Designing a nanobody against nucleoid-associated protein CL565_05015

The target is CL565_05015, a bacterial nucleoid-associated protein, and the binder is a nanobody (VHH) of 121 residues. All structures and binding effects described here are computed predictions, and none has been measured.

Target sequence: MNMQGLMKKAQEMQKKMEQLQEELGDVEVTGTSGGGMVTVVMTCKGMTKSLKVAPELVSGDDKEMMEDLVVAAMNDARTKADAKMSEETQKAMQNMGIPPGALGGGLPF

Starting nanobody: QVQLVESGGGSVQAGGSLRLSCAASGYLDSNYAMAWFRQAPGKGDERVAVIDLGDGRTNYADSVKGRFTISQDNAKNTVYLQMNSLKPEDTALYYCASIRKVYGYLIPRNWGQGTQVTVSS

Predicted starting complex, target first:
Amino acid sequence: MNMQGLMKKAQEMQKKMEQLQEELGDVEVTGTSGGGMVTVVMTCKGMTKSLKVAPELVSGDDKEMMEDLVVAAMNDARTKADAKMSEETQKAMQNMGIPPGALGGGLPF
Amino acid sequence: QVQLVESGGGSVQAGGSLRLSCAASGYLDSNYAMAWFRQAPGKGDERVAVIDLGDGRTNYADSVKGRFTISQDNAKNTVYLQMNSLKPEDTALYYCASIRKVYGYLIPRNWGQGTQVTVSS
């Protein structure tokens, strides 16, 4: 592939990634911990929308356990948001005929 | 926008060595890789070497394995290409590119103007 074709494909890829980020900005995922005692709703761009903590955690004696479960639920939500973005990115690039890249492998150029 | 400037090209006899530099005008974080390409007259572009700025992993074209080494200096936002045991077929315009890593895909972002390497017999 020559340089002109590589630049066009690179511009298309970048434009598509910007579009996906805009489209997925409002898509929500839910992270949980403690068997559902803590629930976090987060957008795929990483905006936290809500946090719910079970009453027994709030009224209990173990603040550190509550804090740990909140962190776990937030990390779970983040993992799910990243997974959703990765899946949508894979679909978009496949539709453009672009294979996944590894540093040892195929850049589309 | 980050600009890339290559330097270190020149003329050398076969068997000689050169070190190319690619300086970035701004910070390129761990989500980037840097690659060296070369363009010889009448040939398409060849990706010569790549380095992941996050973990330092590298990859080389078969034509240069064992002879060329890519490396980074994060403090200077600079990537190097050490070229040893040069051959006349290494004669080309060498240029660097920044590549953003996005969810398992490599998206080229910026290219430099290039630096000429000429290897004479």

The site is largely nonpolar. It comprises the target's N-terminal helix around M3 to M17, a later helical stretch around M85 to M93, and a glycine-rich tail from I98 to F109. The nanobody's CDR3 loop meets all three, CDR2 meets the tail, and framework residues touch the N-terminal helix and the tail. Residues are numbered sequentially along each chain, without an antibody numbering scheme. Every swap is in the binder, and each step is made from and compared with the current lead, initially the starting nanobody.

Step 1. N59H replaces a CDR2 asparagine that lies against target G104. The swap is predicted to have essentially no effect on binding. Histidine keeps that contact and reaches target L103, while binder D45, V50 and W111 pick up contacts elsewhere. A longer list of contacts need not mean a better design, and N59 stays.

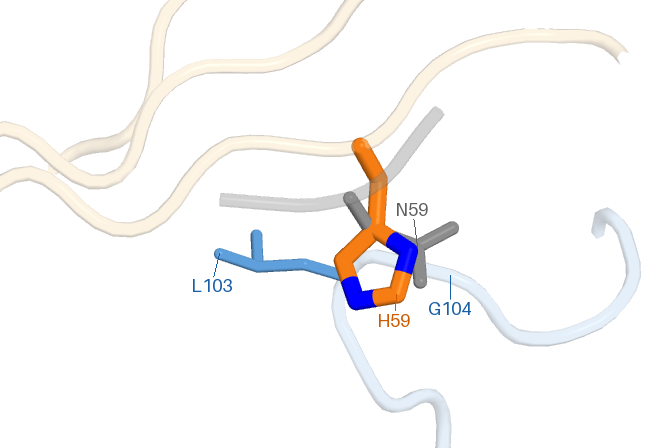
N59H beside target L103 and G104, with the old side chain gray, the new one orange and target residues blue. Here and below, any dashes link polar atoms that lie close in one sampled model; the discussion ignores those that don't recur across predictions.

Step 2. D52E/R100K/Y103Q alters CDR2 and CDR3 together. Binder D52 touches target L103, binder R100 has no steady partner, and binder Y103 rests on target M85, S86 and T89. Computed for this trio: weaker binding to the target. The variant has no reliable placement, so its contacts cannot be read. Losing the tyrosine ring is a plausible cause, but the three effects cannot be separated, and the set is dropped.

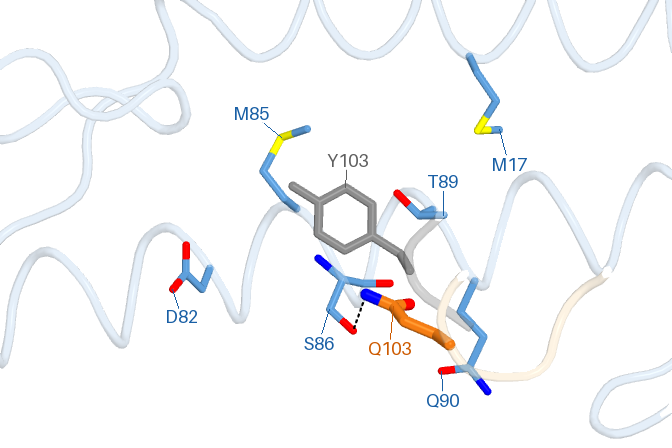
Y103Q with target M17, D82, M85, S86, T89 and Q90.

Step 3. Y103R/L106E/R109L changes three CDR3 residues. Binder Y103 lies on the later helix, L106 against target G101, L103 and L107, and R109 against target Q14. When introduced into this binder, the swaps are expected to impair binding to the target. Again no dependable complex emerges. Placing charges on largely nonpolar surfaces probably costs more in lost hydration than it returns, although no single swap can be blamed. None is kept.

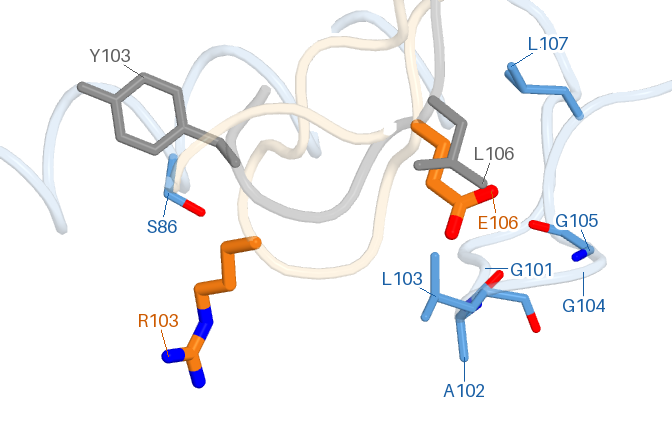
L106E and Y103R with target S86, G101 to G105 and L107.

Step 4. G104L/Y105F/P108L also lies within CDR3. Binder G104 makes a backbone hydrogen bond with target G101, Y105 nestles among target T89, Q90, M93 and I98 to P100, and P108 touches target A10 and F109. The combination weakens predicted binding. The binder's position becomes uncertain. Glycine permits unusual backbone angles and proline restricts them, so replacing both may reshape the loop, though the tyrosine swap could equally be responsible. The current lead stands.

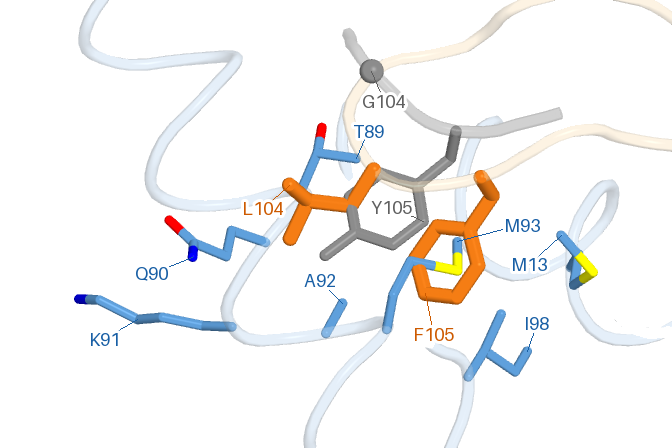
Y105F and G104L, with the variant laid onto the earlier design's pose, near target M13, T89 to M93 and I98.

Step 5. Y103H alone replaces the binder tyrosine resting on target M85, S86 and T89. The computed result is weaker binding, with no well-defined arrangement of the two chains. Histidine is aromatic but smaller and more polar, and it probably covers this helical face less well. The tyrosine is retained.

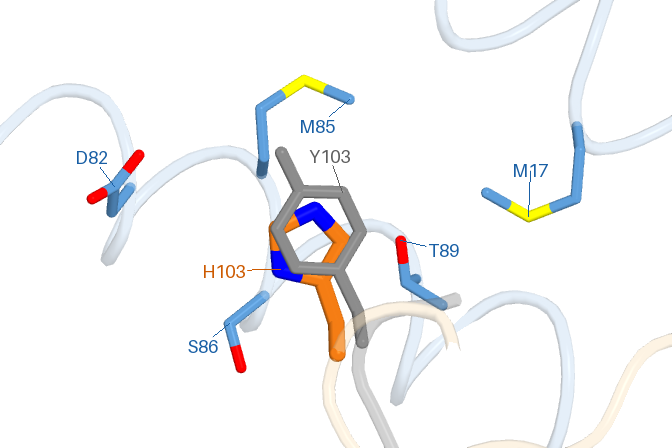
Y103H with target M17, D82, M85, S86 and T89.

Step 6. Y105N replaces the binder ring that sits between the target's later helix and its I98 to P100 segment. In this binder, the swap is predicted to impair binding. No convincing complex remains. Tyrosine offers a broad face to methionine and proline along with a far-reaching hydroxyl, and a short amide presumably substitutes for neither. The swap is discarded.

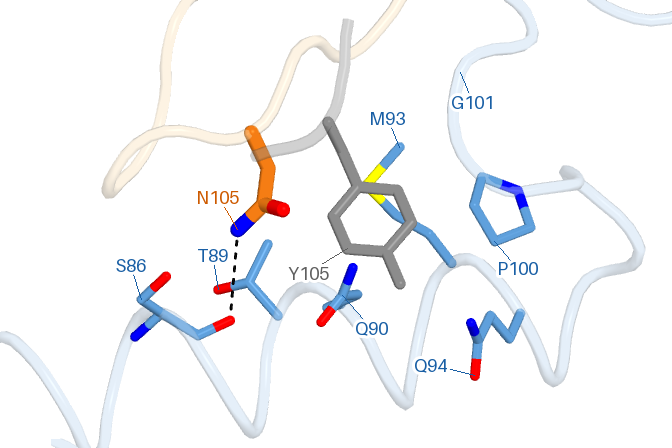
Y105N with target S86, T89, Q90, M93, Q94, P100 and G101.

Step 7. A33L enlarges a CDR1 residue that only grazes target L103. The swap weakens modelled binding, and the nanobody no longer docks with any certainty. Leucine may crowd the target's tail or the binder's own neighboring loops, since a light contact does not guarantee spare room. A33 stays.

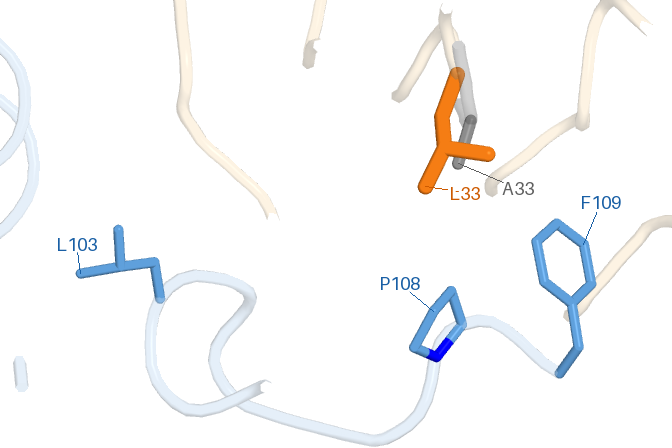
A33L with target L103, P108 and F109.

Step 8. V50I adds a methylene group to a CDR2 residue in marginal contact with target L103. Computed for V50I: practically unaltered binding to the target. Isoleucine brushes target L107 instead, apparently trading one faint contact for another. The current lead keeps its valine.

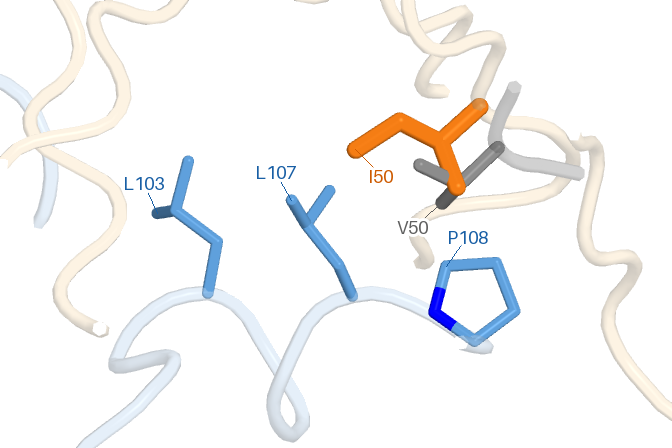
V50I with target L103, L107 and P108.

Step 9. Y105F, now on its own, removes only the hydroxyl from the binder tyrosine lying against target T89, Q90, M93 and I98 to P100. When introduced alone, it impairs predicted binding and leaves no trustworthy pose. The ring by itself seems insufficient. The tyrosine shows no hydrogen bond to the target, so its contacts do not explain why the hydroxyl matters. Y105 is retained.

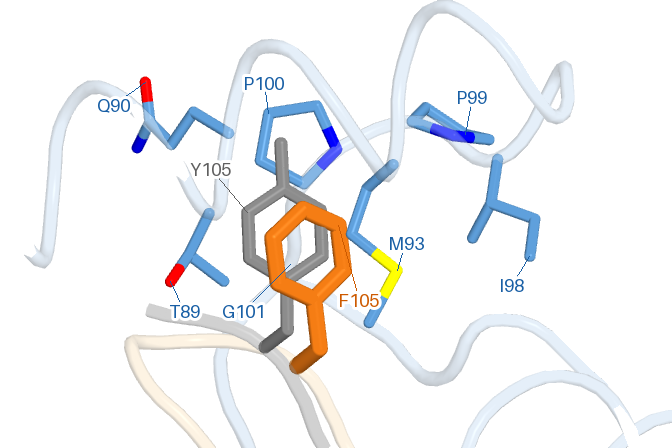
Y105F with target T89, Q90, M93 and I98 to G101.

Step 10. V102F replaces a small CDR3 residue that touches target M17. The swap is predicted to improve binding. Phenylalanine keeps M17 and extends to target Q21 and T89. Elsewhere, binder V50 settles against target L103, and binder R47 hydrogen bonds to the backbone of that leucine. The ring probably fills space between the two helices that valine cannot span. This variant becomes the current lead.

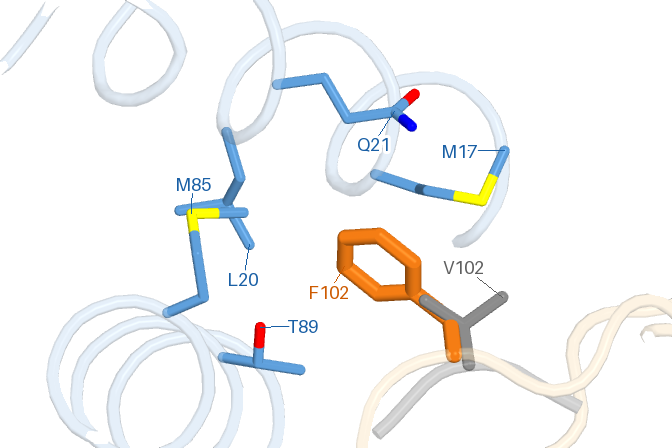
V102F with target M17, L20, Q21, M85 and T89.

Step 11. R57Y replaces a CDR2 arginine that scarcely reaches target L103. The calculation gives tighter binding to the target. Tyrosine lies against target L103 and G104, and binder A33 also meets L103, although binder R47 loses a hydrogen bond to the backbone of target G104. The gain may come from removing a long, charged side chain beside a nonpolar tail as much as from adding a ring. R57Y joins V102F in the current lead.

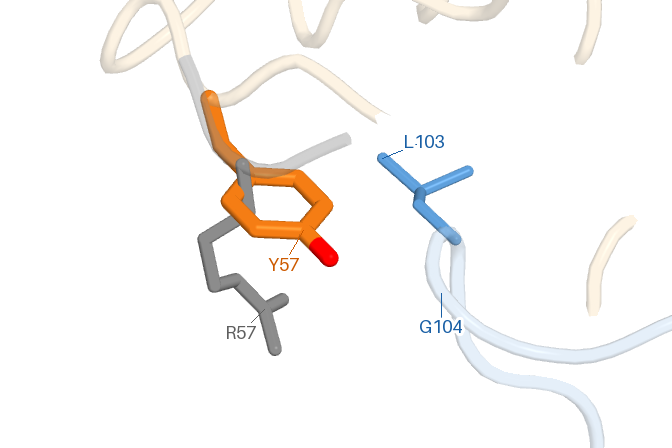
R57Y with target L103 and G104.

Step 12. D52L puts a nonpolar side chain in place of the CDR2 aspartate touching target L103. In this binder, the swap is expected to impair binding. Leucine finds no steady partner, binder A33 loses target L103, and binder Y57 and N59 lose target G104, while F102 gains target L20. The aspartate may help hold CDR2 in a shape that receives the tail, and it is kept.

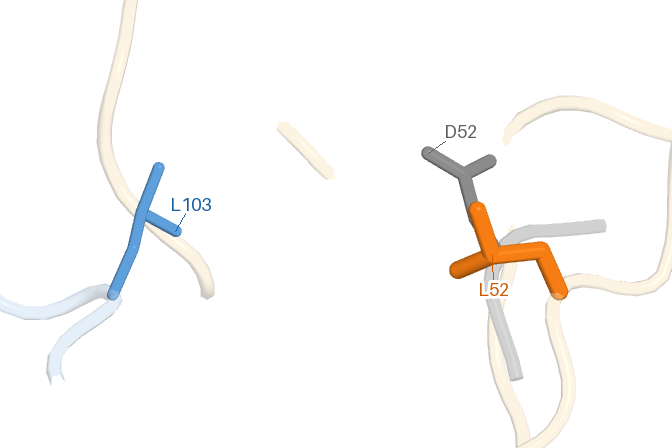
D52L with target L103.

Step 13. V50I/R100K/R109H combines one CDR2 swap with two in CDR3. In the current lead, binder V50 touches target L103 and R100 touches target M17. Binder R109 lies against target Q14, hydrogen bonds to it through its own backbone, and forms a salt bridge with target E18. Together the swaps improve predicted binding. I50 and K100 keep the same partners, while H109 gives up both polar interactions and rests on target Q14 and M17. Binder D45 gains target N2 and L6, R47 bonds to the backbone of target A102, and A33 loses target L103. Better overall packing may outweigh the salt bridge, but no swap can be credited individually. All three enter the current lead.

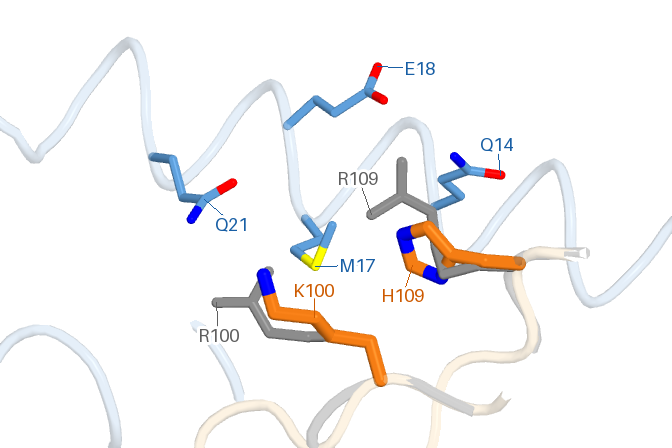
R109H and R100K with target Q14, M17, E18 and Q21.

Step 14. Y103M/Y105W/H109W replaces both CDR3 tyrosines on the target's later helix and the histidine on target Q14 and M17. Computed for this set: much weaker binding to the target. Binder M103 and W105 both lose target T89, and W109 loses target M17, though its backbone bonds to Q14. The backbone hydrogen bond between binder G104 and target G101 disappears, as do the links from binder R47 to target A102 and from W111 to target F109. New contacts along the tail fail to compensate. The altered side chains probably shift CDR3, with each one's share unknown, and all are dropped.

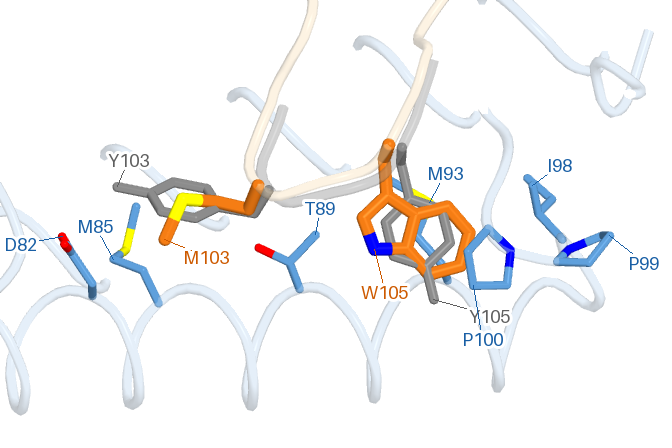
Y105W and Y103M with target D82, M85, T89, M93 and I98 to P100.

Step 15. H109Y enlarges the binder ring resting on target Q14 and M17. The swap weakens predicted binding. Tyrosine keeps both partners, and the backbone of binder P108 gains a hydrogen bond to target Q14, but binder W111 loses target F109 and R47 loses its bond to target A102. The larger ring may nudge the surrounding interface out of place, although the local contacts do not explain the loss. H109 stays.

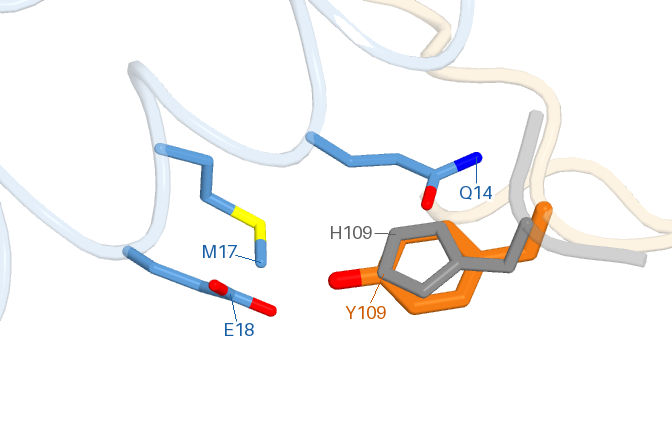
H109Y with target Q14, M17 and E18.

Step 16. Y57H places a smaller, more polar ring where binder tyrosine touches target L103. The computed binding is about the same. Histidine preserves the contact, and the backbone of binder P108 bonds to target Q14. This position seems undemanding about ring size, and the current lead is unchanged.

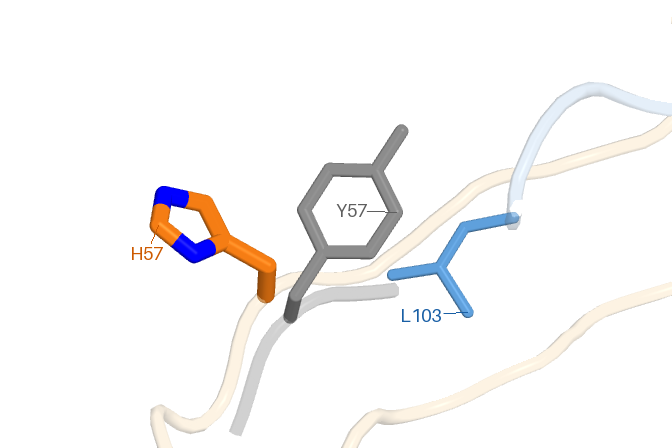
Y57H with target L103.

Step 17. Y57G removes the same binder side chain from target L103 altogether. When introduced into this binder, it has no appreciable effect on predicted binding. Glycine hardly reaches L103, binder F37 gains target F109, and R47 loses its bond to target A102. Since tyrosine, histidine and glycine perform alike, the gain in step 11 more likely reflects the departure of arginine than packing by the ring. Y57 remains.

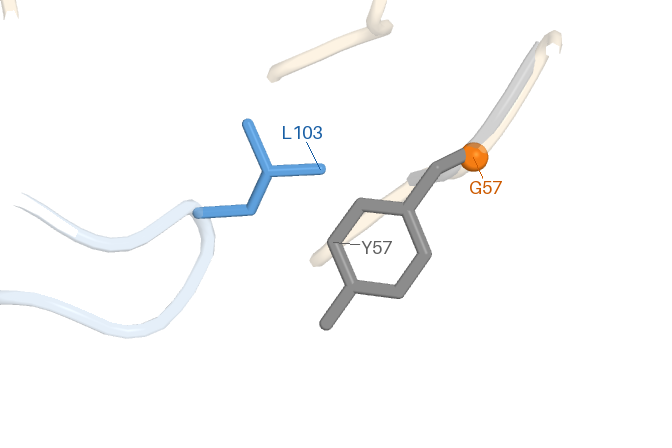
Y57G with target L103.

The best design is the lead from step 13, carrying V50I/R57Y/R100K/V102F/R109H. Its predicted binding is far better than that of the starting nanobody, and its modelled interface is moderately confident.

Final nanobody: QVQLVESGGGSVQAGGSLRLSCAASGYLDSNYAMAWFRQAPGKGDERVAIIDLGDGYTNYADSVKGRFTISQDNAKNTVYLQMNSLKPEDTALYYCASIKKFYGYLIPHNWGQGTQVTVSS

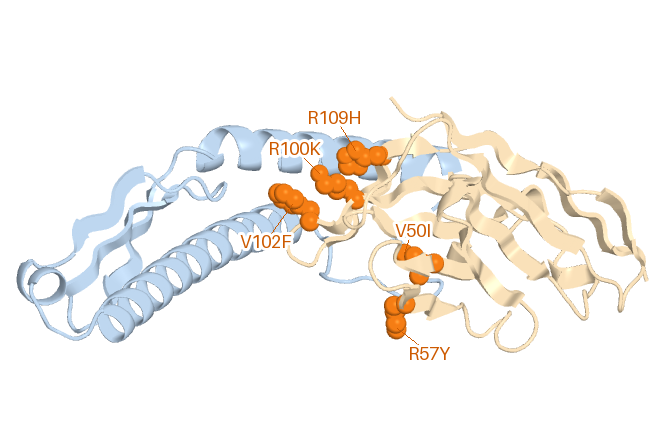
The whole final complex, with the target pale blue, the binder pale orange and side chains that differ from the start as orange spheres.

The predictions favor a binder whose CDR3 lays aromatic and nonpolar side chains across the target's two helices and tail. Binder position 102 suits a phenylalanine spanning target M17, Q21, M85 and T89. Position 103 favors tyrosine on target M85, S86 and T89, and position 105 favors tyrosine, hydroxyl included, between target M93 and P100. Binder G104, L106, I107 and P108 complete the loop's contact surface, although none is tested alone. Histidine is preferred to tyrosine at position 109, while K100 and I50 show a benefit only in combination with it.

Beside target L103, the predictions favor a small residue at binder position 33 and aspartate at 52. Position 57 accepts varied uncharged residues in place of arginine, and 59 accepts asparagine or histidine. The untested framework residues F37, D45, R47, Y95 and W111 hold the target's two ends. The changes to avoid are replacing either contacting CDR3 tyrosine, even with a close relative, adding bulk at 33 or 109, and putting leucine at 52 simply because the nearby target surface is nonpolar.